An arginine sits at one end of a helical stretch on our target, a DinB-like domain-containing protein from the Bacteroidota/Chlorobiota group. Behind that positive charge, the helix displays a methionine, a serine, an isoleucine and a tyrosine, and a 94-residue minibinder lays its first and third helices against them.

Target sequence: MHNYETLIVLQSSHMVLNRNLKDISHPESLVTPAQGGNSINWILGHIIVSRDDIRELIGLDKLYGEDMKMYQRGAEAVSTDKLMDFSKLLEMFNTGQNLLVDKLKETDLRGDNEKYRMVTFLAFHEAYHAGQTGILRRIIGKEGAIR

Starting binder: SDEAFEKYMDLLKKLMKIIFKAHALPEMDDEEKKEEIEALIAEAEEALAMVEAIEEMVDEDDEEDKEIKKILEEIKEMLEEEIKELKEELEENS

The predicted pose of the binder on its target:
């Protein structure tokens, strides 16, 4: 089995995200911090796009492609009515988990430093965003999901 | 379950400490390295005991607990491999 550290991070963040995003409605997902920053909706969409980048790096097809371009790094802000329904984002996130994890277990990255560094970066990037959802959950008035 | 998840998060904290210390080994002199290898073996064996304790509390009908169980099998394999490598290095340096 390969990529133990990345596997631990991606599977842990998957559980953290499911806990932090439980019972978040679409309107709640659009709330942004008063000081500026990203909504839960954008963060989850961005995690999904980032996981597509991991898929491509390890030899899988991307699942979502151009339909998710408003969630890519550096994308221009769009009006909230152009963002995806949050329940659909959750479905997409959960649907993509098992194949990604299984492929990553089988993928030997030891001979490809650039892929190894990029996959590692994207795993830490996801962990950073997963932590933000705990803060945003409290900002929108929900009870904490992780003790 | 909340209990299994909390214990899993405790295990994760311990694993991060073990991984960080293991990555620091090449920078140590021989005396310090031998002592630290012995400590890491003990910490990794303690982590294996935590894996087994969490495995006993997971509910096979709970989707989160199924995911925890899958991750625990992976962690167990990683820890067993790490302990084997550390013990081999300790023998080479003795």
């Amino acid at each position: 089995m390969h990529n133990y550290e990345t596997l631990i991070v991606l599977q842990s963040s998957h559980m953290v995200l499911n806990r932090n995003l439980k019972d978040i409605s679409h309107p709640e997902s659009l709330v942004t911090p008063a000081q500026g920053g990203n909504s839960i909706n954008w963060i989850l969409g961005h995690i999904i796009v980032s996981r597509d980048d991991i898929r491509e790096l390890i030899g899988l097809d991307k699942l979502y492609g151009e339909d998710m371009k408003m969630y890519q790094r550096g994308a221009e802000a769009v009006s909230t009515d152009k963002l995806m329904d949050f329940s659909k984002l959750l479905e997409m996130f959960n649907t993509g988990q098992n194949l990604l994890v299984d492929k990553l277990k089988e993928t030997d990255l030891r001979g490809d430093n650039e892929k190894y560094r990029m996959v590692t970066f994207l795993a830490f990037h996801e962990a950073y965003h997963a932590g933000q959802t705990g803060i945003l959950r409290r900002i929108i008035g929900k009870e904490g999901a992780i003790r | 379950s909340d209990e299994a998840f909390e214990k899993y998060m405790d295990l994760l904290k311990k694993l991060m400490k073990i991984i960080f210390k293991a990555h620091a080994l090449p920078e140590m002199d021989d005396e310090e390295k031998k002592e630290e290898i012995e400590a890491l073996i003990a910490e990794a064996e303690e982590a294996l005991a935590m894996v087994e304790a969490i495995e006993e509390m997971v509910d096979e009908d709970d989707e989160e607990d199924k995911e925890i169980k899958k991750i625990l099998e992976e962690i167990k394999e990683m820890l067993e491999e790490e302990i084997k490598e550390l013990k081999e290095e300790l023998e080479e340096n003795s």

All structures and outcomes here are computed, with each effect judged at a predicted interface rather than measured.

At the start, binder D2 and E64 form salt bridges with that arginine, R19, while binder F5, Y8, E67, I68 and I71 gather around target M15. Farther along, helix 3 reaches target I8, Y4 and M1. Each candidate makes one substitution in the template, meaning the best design so far.

The first candidate is L12→Y, and relative to the starting template, predicted binding improves. The leucine, in binder helix 1, only grazes target I8 and S12. Tyrosine rests against both and also reaches target V9, which suggests that the larger ring fills space the leucine leaves open. Binder H23 picks up a hydrogen bond to target E5 as well. This candidate becomes the template.

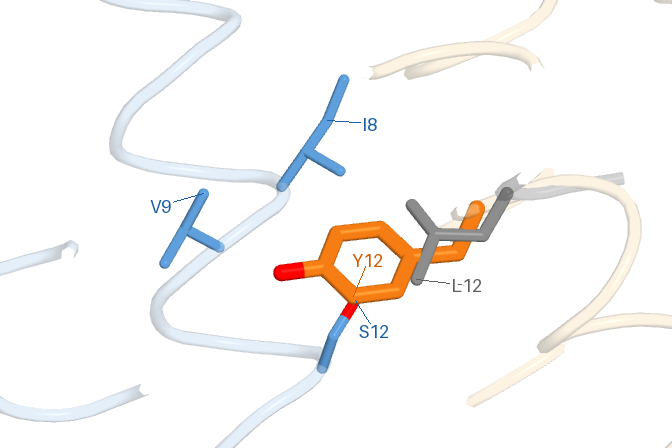
L12→Y beside target I8, V9 and S12, with the old side chain in gray, the new one in orange and target residues in blue. Here and below, any dashes link polar atoms that lie close in one sampled model; the text follows the consensus of the predictions, so the two can differ.

What happens to predicted binding with K70→N is that it stays roughly put. The lysine in helix 3 lies near another positive charge, target K105, while asparagine makes no lasting contact with the target. Removing a repulsion sounds useful, but flexible surface lysines may avoid each other cheaply. Binder E74 also loses touch with target M1. The template keeps K70.

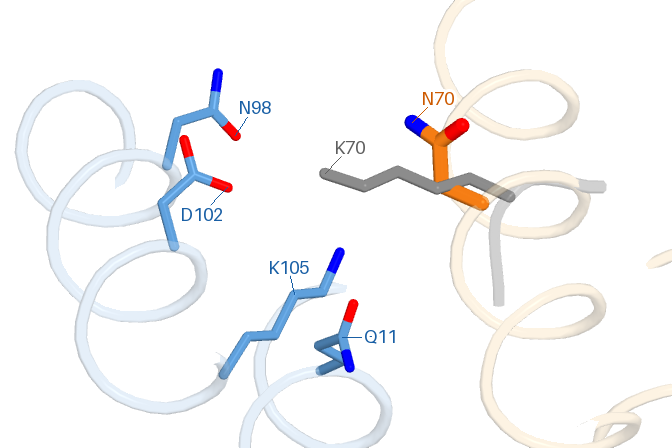
K70→N with target Q11, N98, D102 and K105.

If I had to sum up the prediction for I68→V, it'd be much worse. Both side chains reach from helix 3 to target M15, and valine is just one carbon smaller. Elsewhere, though, the binder loses the D2 salt bridge to target R19, the F5 contact with target I146 and the Y12 contact with target I8, while finding target S13, A127 and Y116. Isoleucine's extra bulk may help seat the whole binder, and it stays.

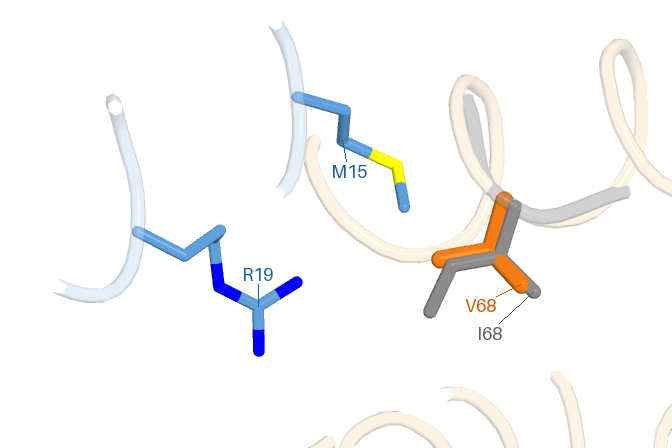
I68→V near target M15 and R19, with the old binder superimposed on the new pose.

Once E64→Q is introduced, the modelled interaction weakens sharply. Glutamine at this helix 3 position still lies against target R19, but offers a neutral hydrogen bond where glutamate makes a salt bridge. Binder E74 also stops packing against target K105. Since glutamate and glutamine have nearly the same shape, the missing negative charge is the likely cause. E64 is retained.

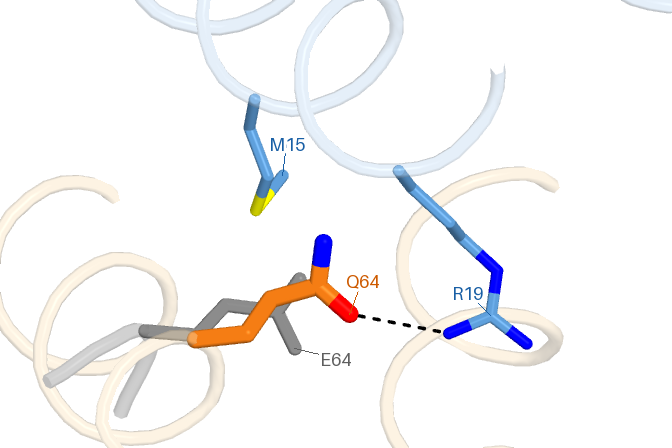
E64→Q alongside target M15 and R19.

Honestly, the F5→A candidate looks like a big step backward in the prediction. The phenylalanine in helix 1 spans target M15, R19 and I146, linking the target's helix to a loop near its C terminus. Alanine touches only R19, the binder shifts, and contacts as distant as target M1 fall away. Binder I19 meets target F124, but that is apparently no replacement for the ring, so F5 remains.

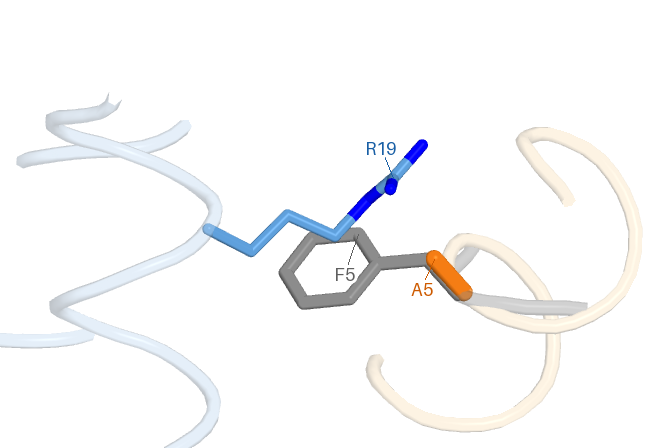
F5→A and target R19, with the old binder overlaid on the new pose.

For binding to the target, Y8→M is predicted to be highly detrimental. This helix 1 tyrosine hydrogen-bonds to target S12 and leans on target M15. With methionine, no reliable arrangement of the complex emerges, so there are no new contacts to read. Plausibly the spot needs a rigid ring, a hydroxyl or both, and methionine has neither. The template is unchanged.

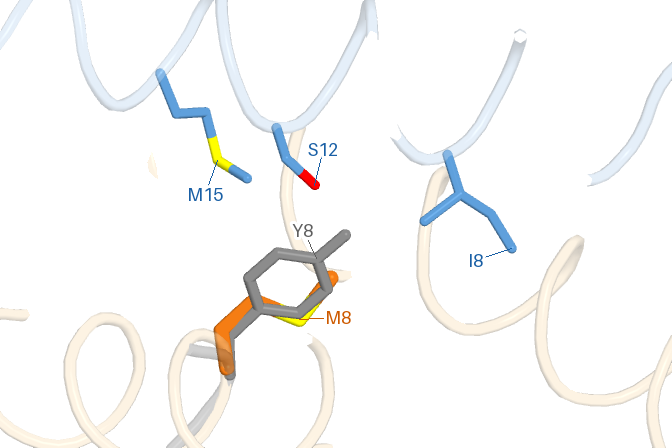
Y8→M near target I8, S12 and M15, with the variant placed on the earlier design's pose.

Next comes D2→W, and against the template, predicted binding deteriorates severely. Aspartate, at the start of helix 1, forms a salt bridge with target R19, whereas the tryptophan candidate cannot be placed on the target with confidence. The lost charge is a natural suspect, although the added bulk could contribute too. D2 stays.

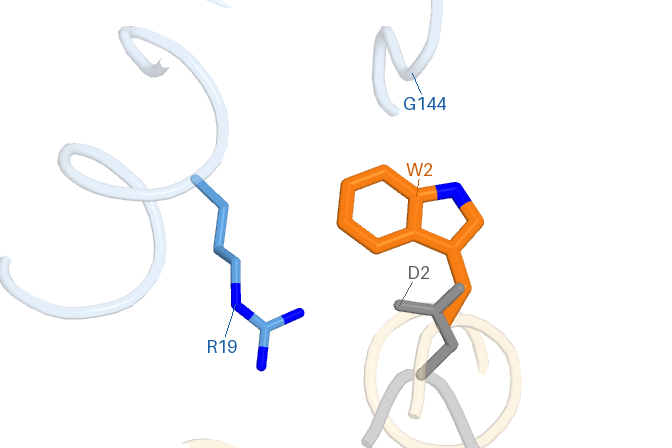
D2→W with target R19 and G144.

With E64→R, what happens to computed binding is that it goes down a long way. The glutamate's salt bridge to target R19 is no longer possible, and the binder's position becomes uncertain. Placing one arginine opposite another probably adds repulsion, but the glutamine candidate already suggests that losing the acid is damaging enough. The substitution is dropped.

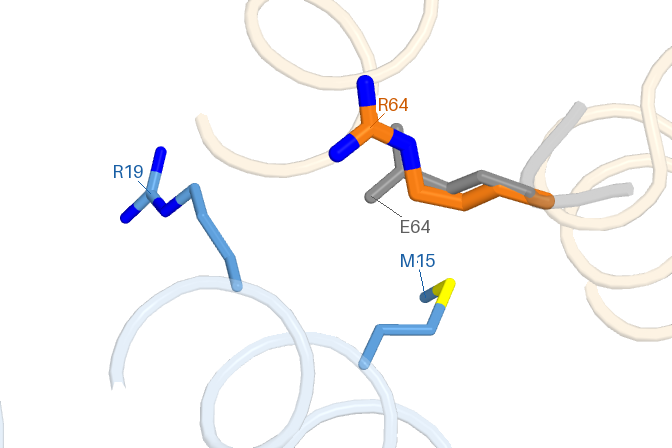
E64→R next to target M15 and R19.

Summed up briefly, the forecast for Y12→Q is far worse. Glutamine keeps the tyrosine's contact with target I8 but gives up target V9 and S12. The hydrogen bond from binder H23 to target E5 disappears, as does binder I75's contact with target I8. New contacts from binder L15 and M16 don't appear to compensate. A flexible polar chain seems a poor stand-in for a broad aromatic face, and the template holds on to Y12.

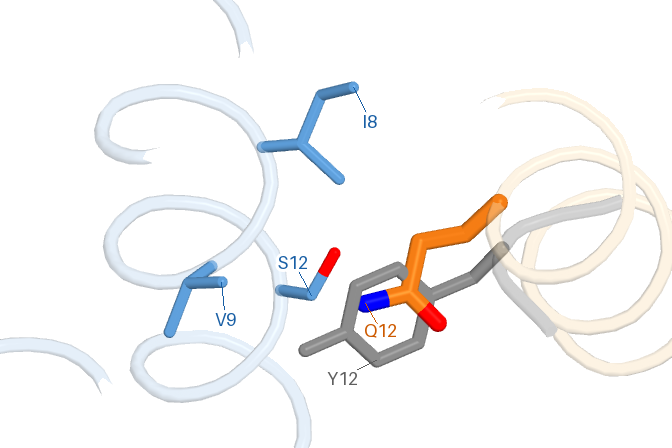
Y12→Q beside target I8, V9 and S12.

Once S1→F is in place, the predicted interaction between binder and target weakens greatly. The serine at the binder's N-terminal tip just brushes target R19, and phenylalanine finds no steady partner. The binder shifts: its E64 gains a salt bridge to target K22, while its Y12 leaves target I8 and its H23 loses the bond to target E5. The local contacts don't explain why it moves. S1 is kept.

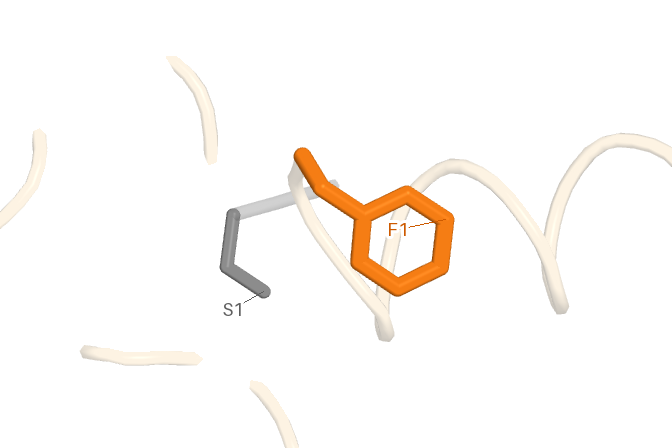
S1→F with the old binder superimposed on the new pose and no target residue near enough to draw.

Honestly, E74→V looks like an improvement in predicted binding. The glutamate in helix 3 touches target M1, hydrogen-bonds to target Q11 and forms a salt bridge with target K105. Valine trades those polar bonds for a place among target M1, Y4, L7 and I8. Nearby, binder E77 gains packing and a hydrogen bond with target Y4, and binder K70 is no longer close to target K105. Covering a greasy patch is probably worth more here than polar bonds that must compete with water. V74 joins Y12 in the template.

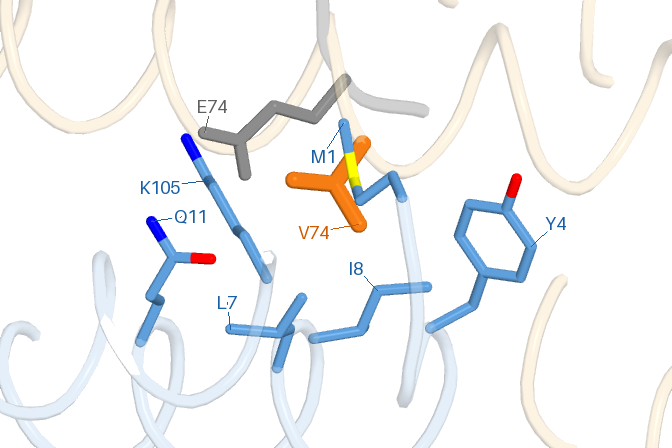
E74→V among target M1, Y4, L7, I8, Q11 and K105.

For modelled binding, E77→K is essentially neutral. Lysine at this helix 3 position lies against target M1 and Y4 as glutamate does, but lacks the hydrogen bond to Y4, and binder V74 slips off target I8. Tolerance of a charge reversal suggests that any contribution comes mostly from the side chain's carbon stem. The template stays with E77.

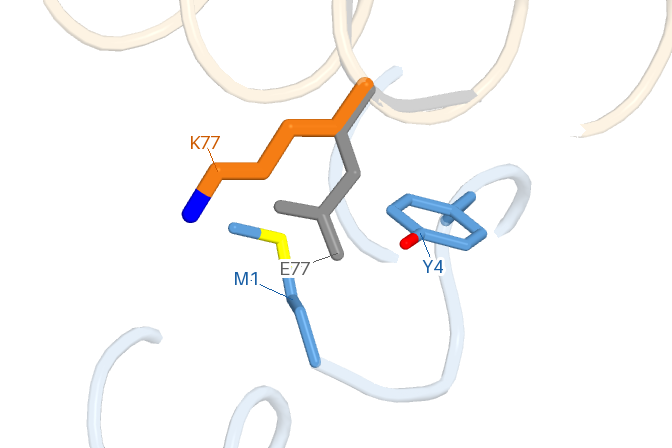
E77→K against target M1 and Y4.

The next candidate, Y12→L, restores the starting residue, and relative to the template, expected binding deteriorates. Leucine again only skims target I8 and S12, where tyrosine sits snugly. Binder I19 and H23 both lose target E5, and binder V74 loses target I8. The ring's advantage therefore holds with either glutamate or valine at binder position 74, and Y12 is carried forward.

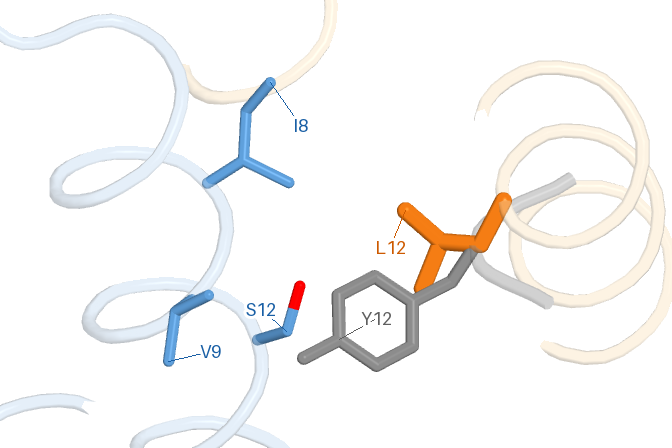
Y12→L with target I8, V9 and S12.

What E64→K does to predicted binding is bring it down. In place of a salt bridge to target R19, the binder now holds a positive charge near both R19 and K22 of the target. Packing is also lost between binder E67 and target H14, and between binder V74 and target I8. The drop is milder than with glutamine or arginine, though the template differs, and all three point to a preference for negative charge. E64 stays.

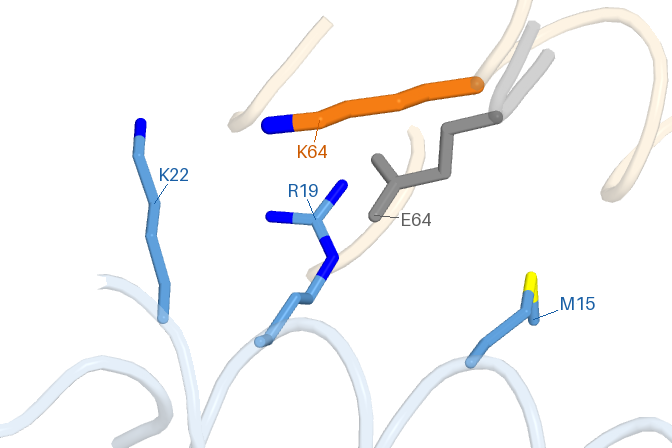
E64→K near target M15, R19 and K22.

If I had to sum up the prediction for V74→W in a word, it'd be neutral. Tryptophan keeps valine's contacts with target M1, L7 and I8, gives up Y4 and extends to target Q11, V101 and K105. Binder L15 and E67 gain contacts too, while binder E77 loses target M1. The wider reach brings no clear benefit, perhaps because valine already covers the part of the patch that matters. The template keeps V74.

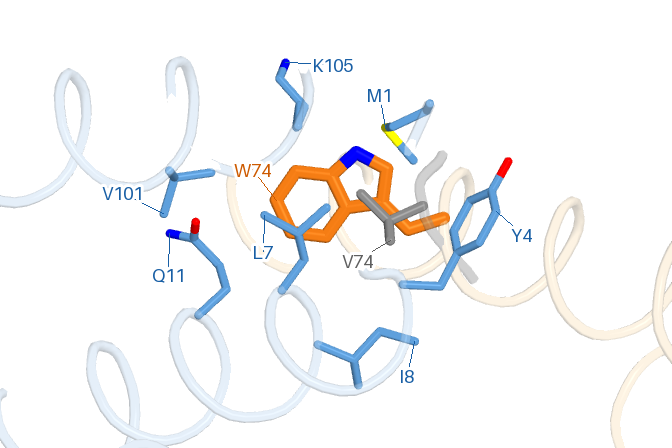
V74→W among target M1, Y4, L7, I8, Q11, V101 and K105.

The best design overall carries L12→Y and E74→V. It is predicted to bind far better than the starting binder, and its interface is modelled with confidence.

Final binder: SDEAFEKYMDLYKKLMKIIFKAHALPEMDDEEKKEEIEALIAEAEEALAMVEAIEEMVDEDDEEDKEIKKILEVIKEMLEEEIKELKEELEENS

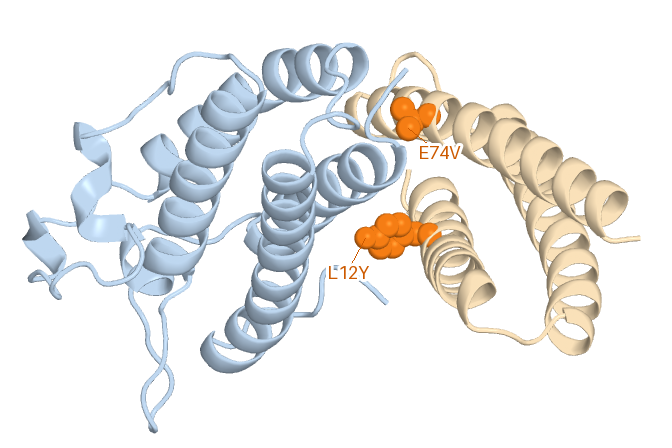
The whole final complex, with the target in pale blue, the binder in pale orange and the side chains that differ from the start, Y12 and V74, as orange spheres.

For this target, the predictions favor a binder that meets R19 with acids, here at binder positions 2 and 64. Around target M15, they favor substantial nonpolar side chains: the binder's F5, which also reaches target I146, its Y8, which also hydrogen-bonds to target S12, and its I68. Toward the target's N terminus, they favor tyrosine at binder position 12, over target I8 and S12, and a hydrophobic residue at position 74, against target M1, L7 and I8, where valine does about as well as tryptophan.

Binder positions 70 and 77 tolerate the substitutions tried. The changes to avoid, going by the predictions, are neutralizing or reversing the charges facing target R19, trimming the side chains around target M15, replacing the binder's interface rings with nonaromatic chains and putting a bulky ring on its first residue.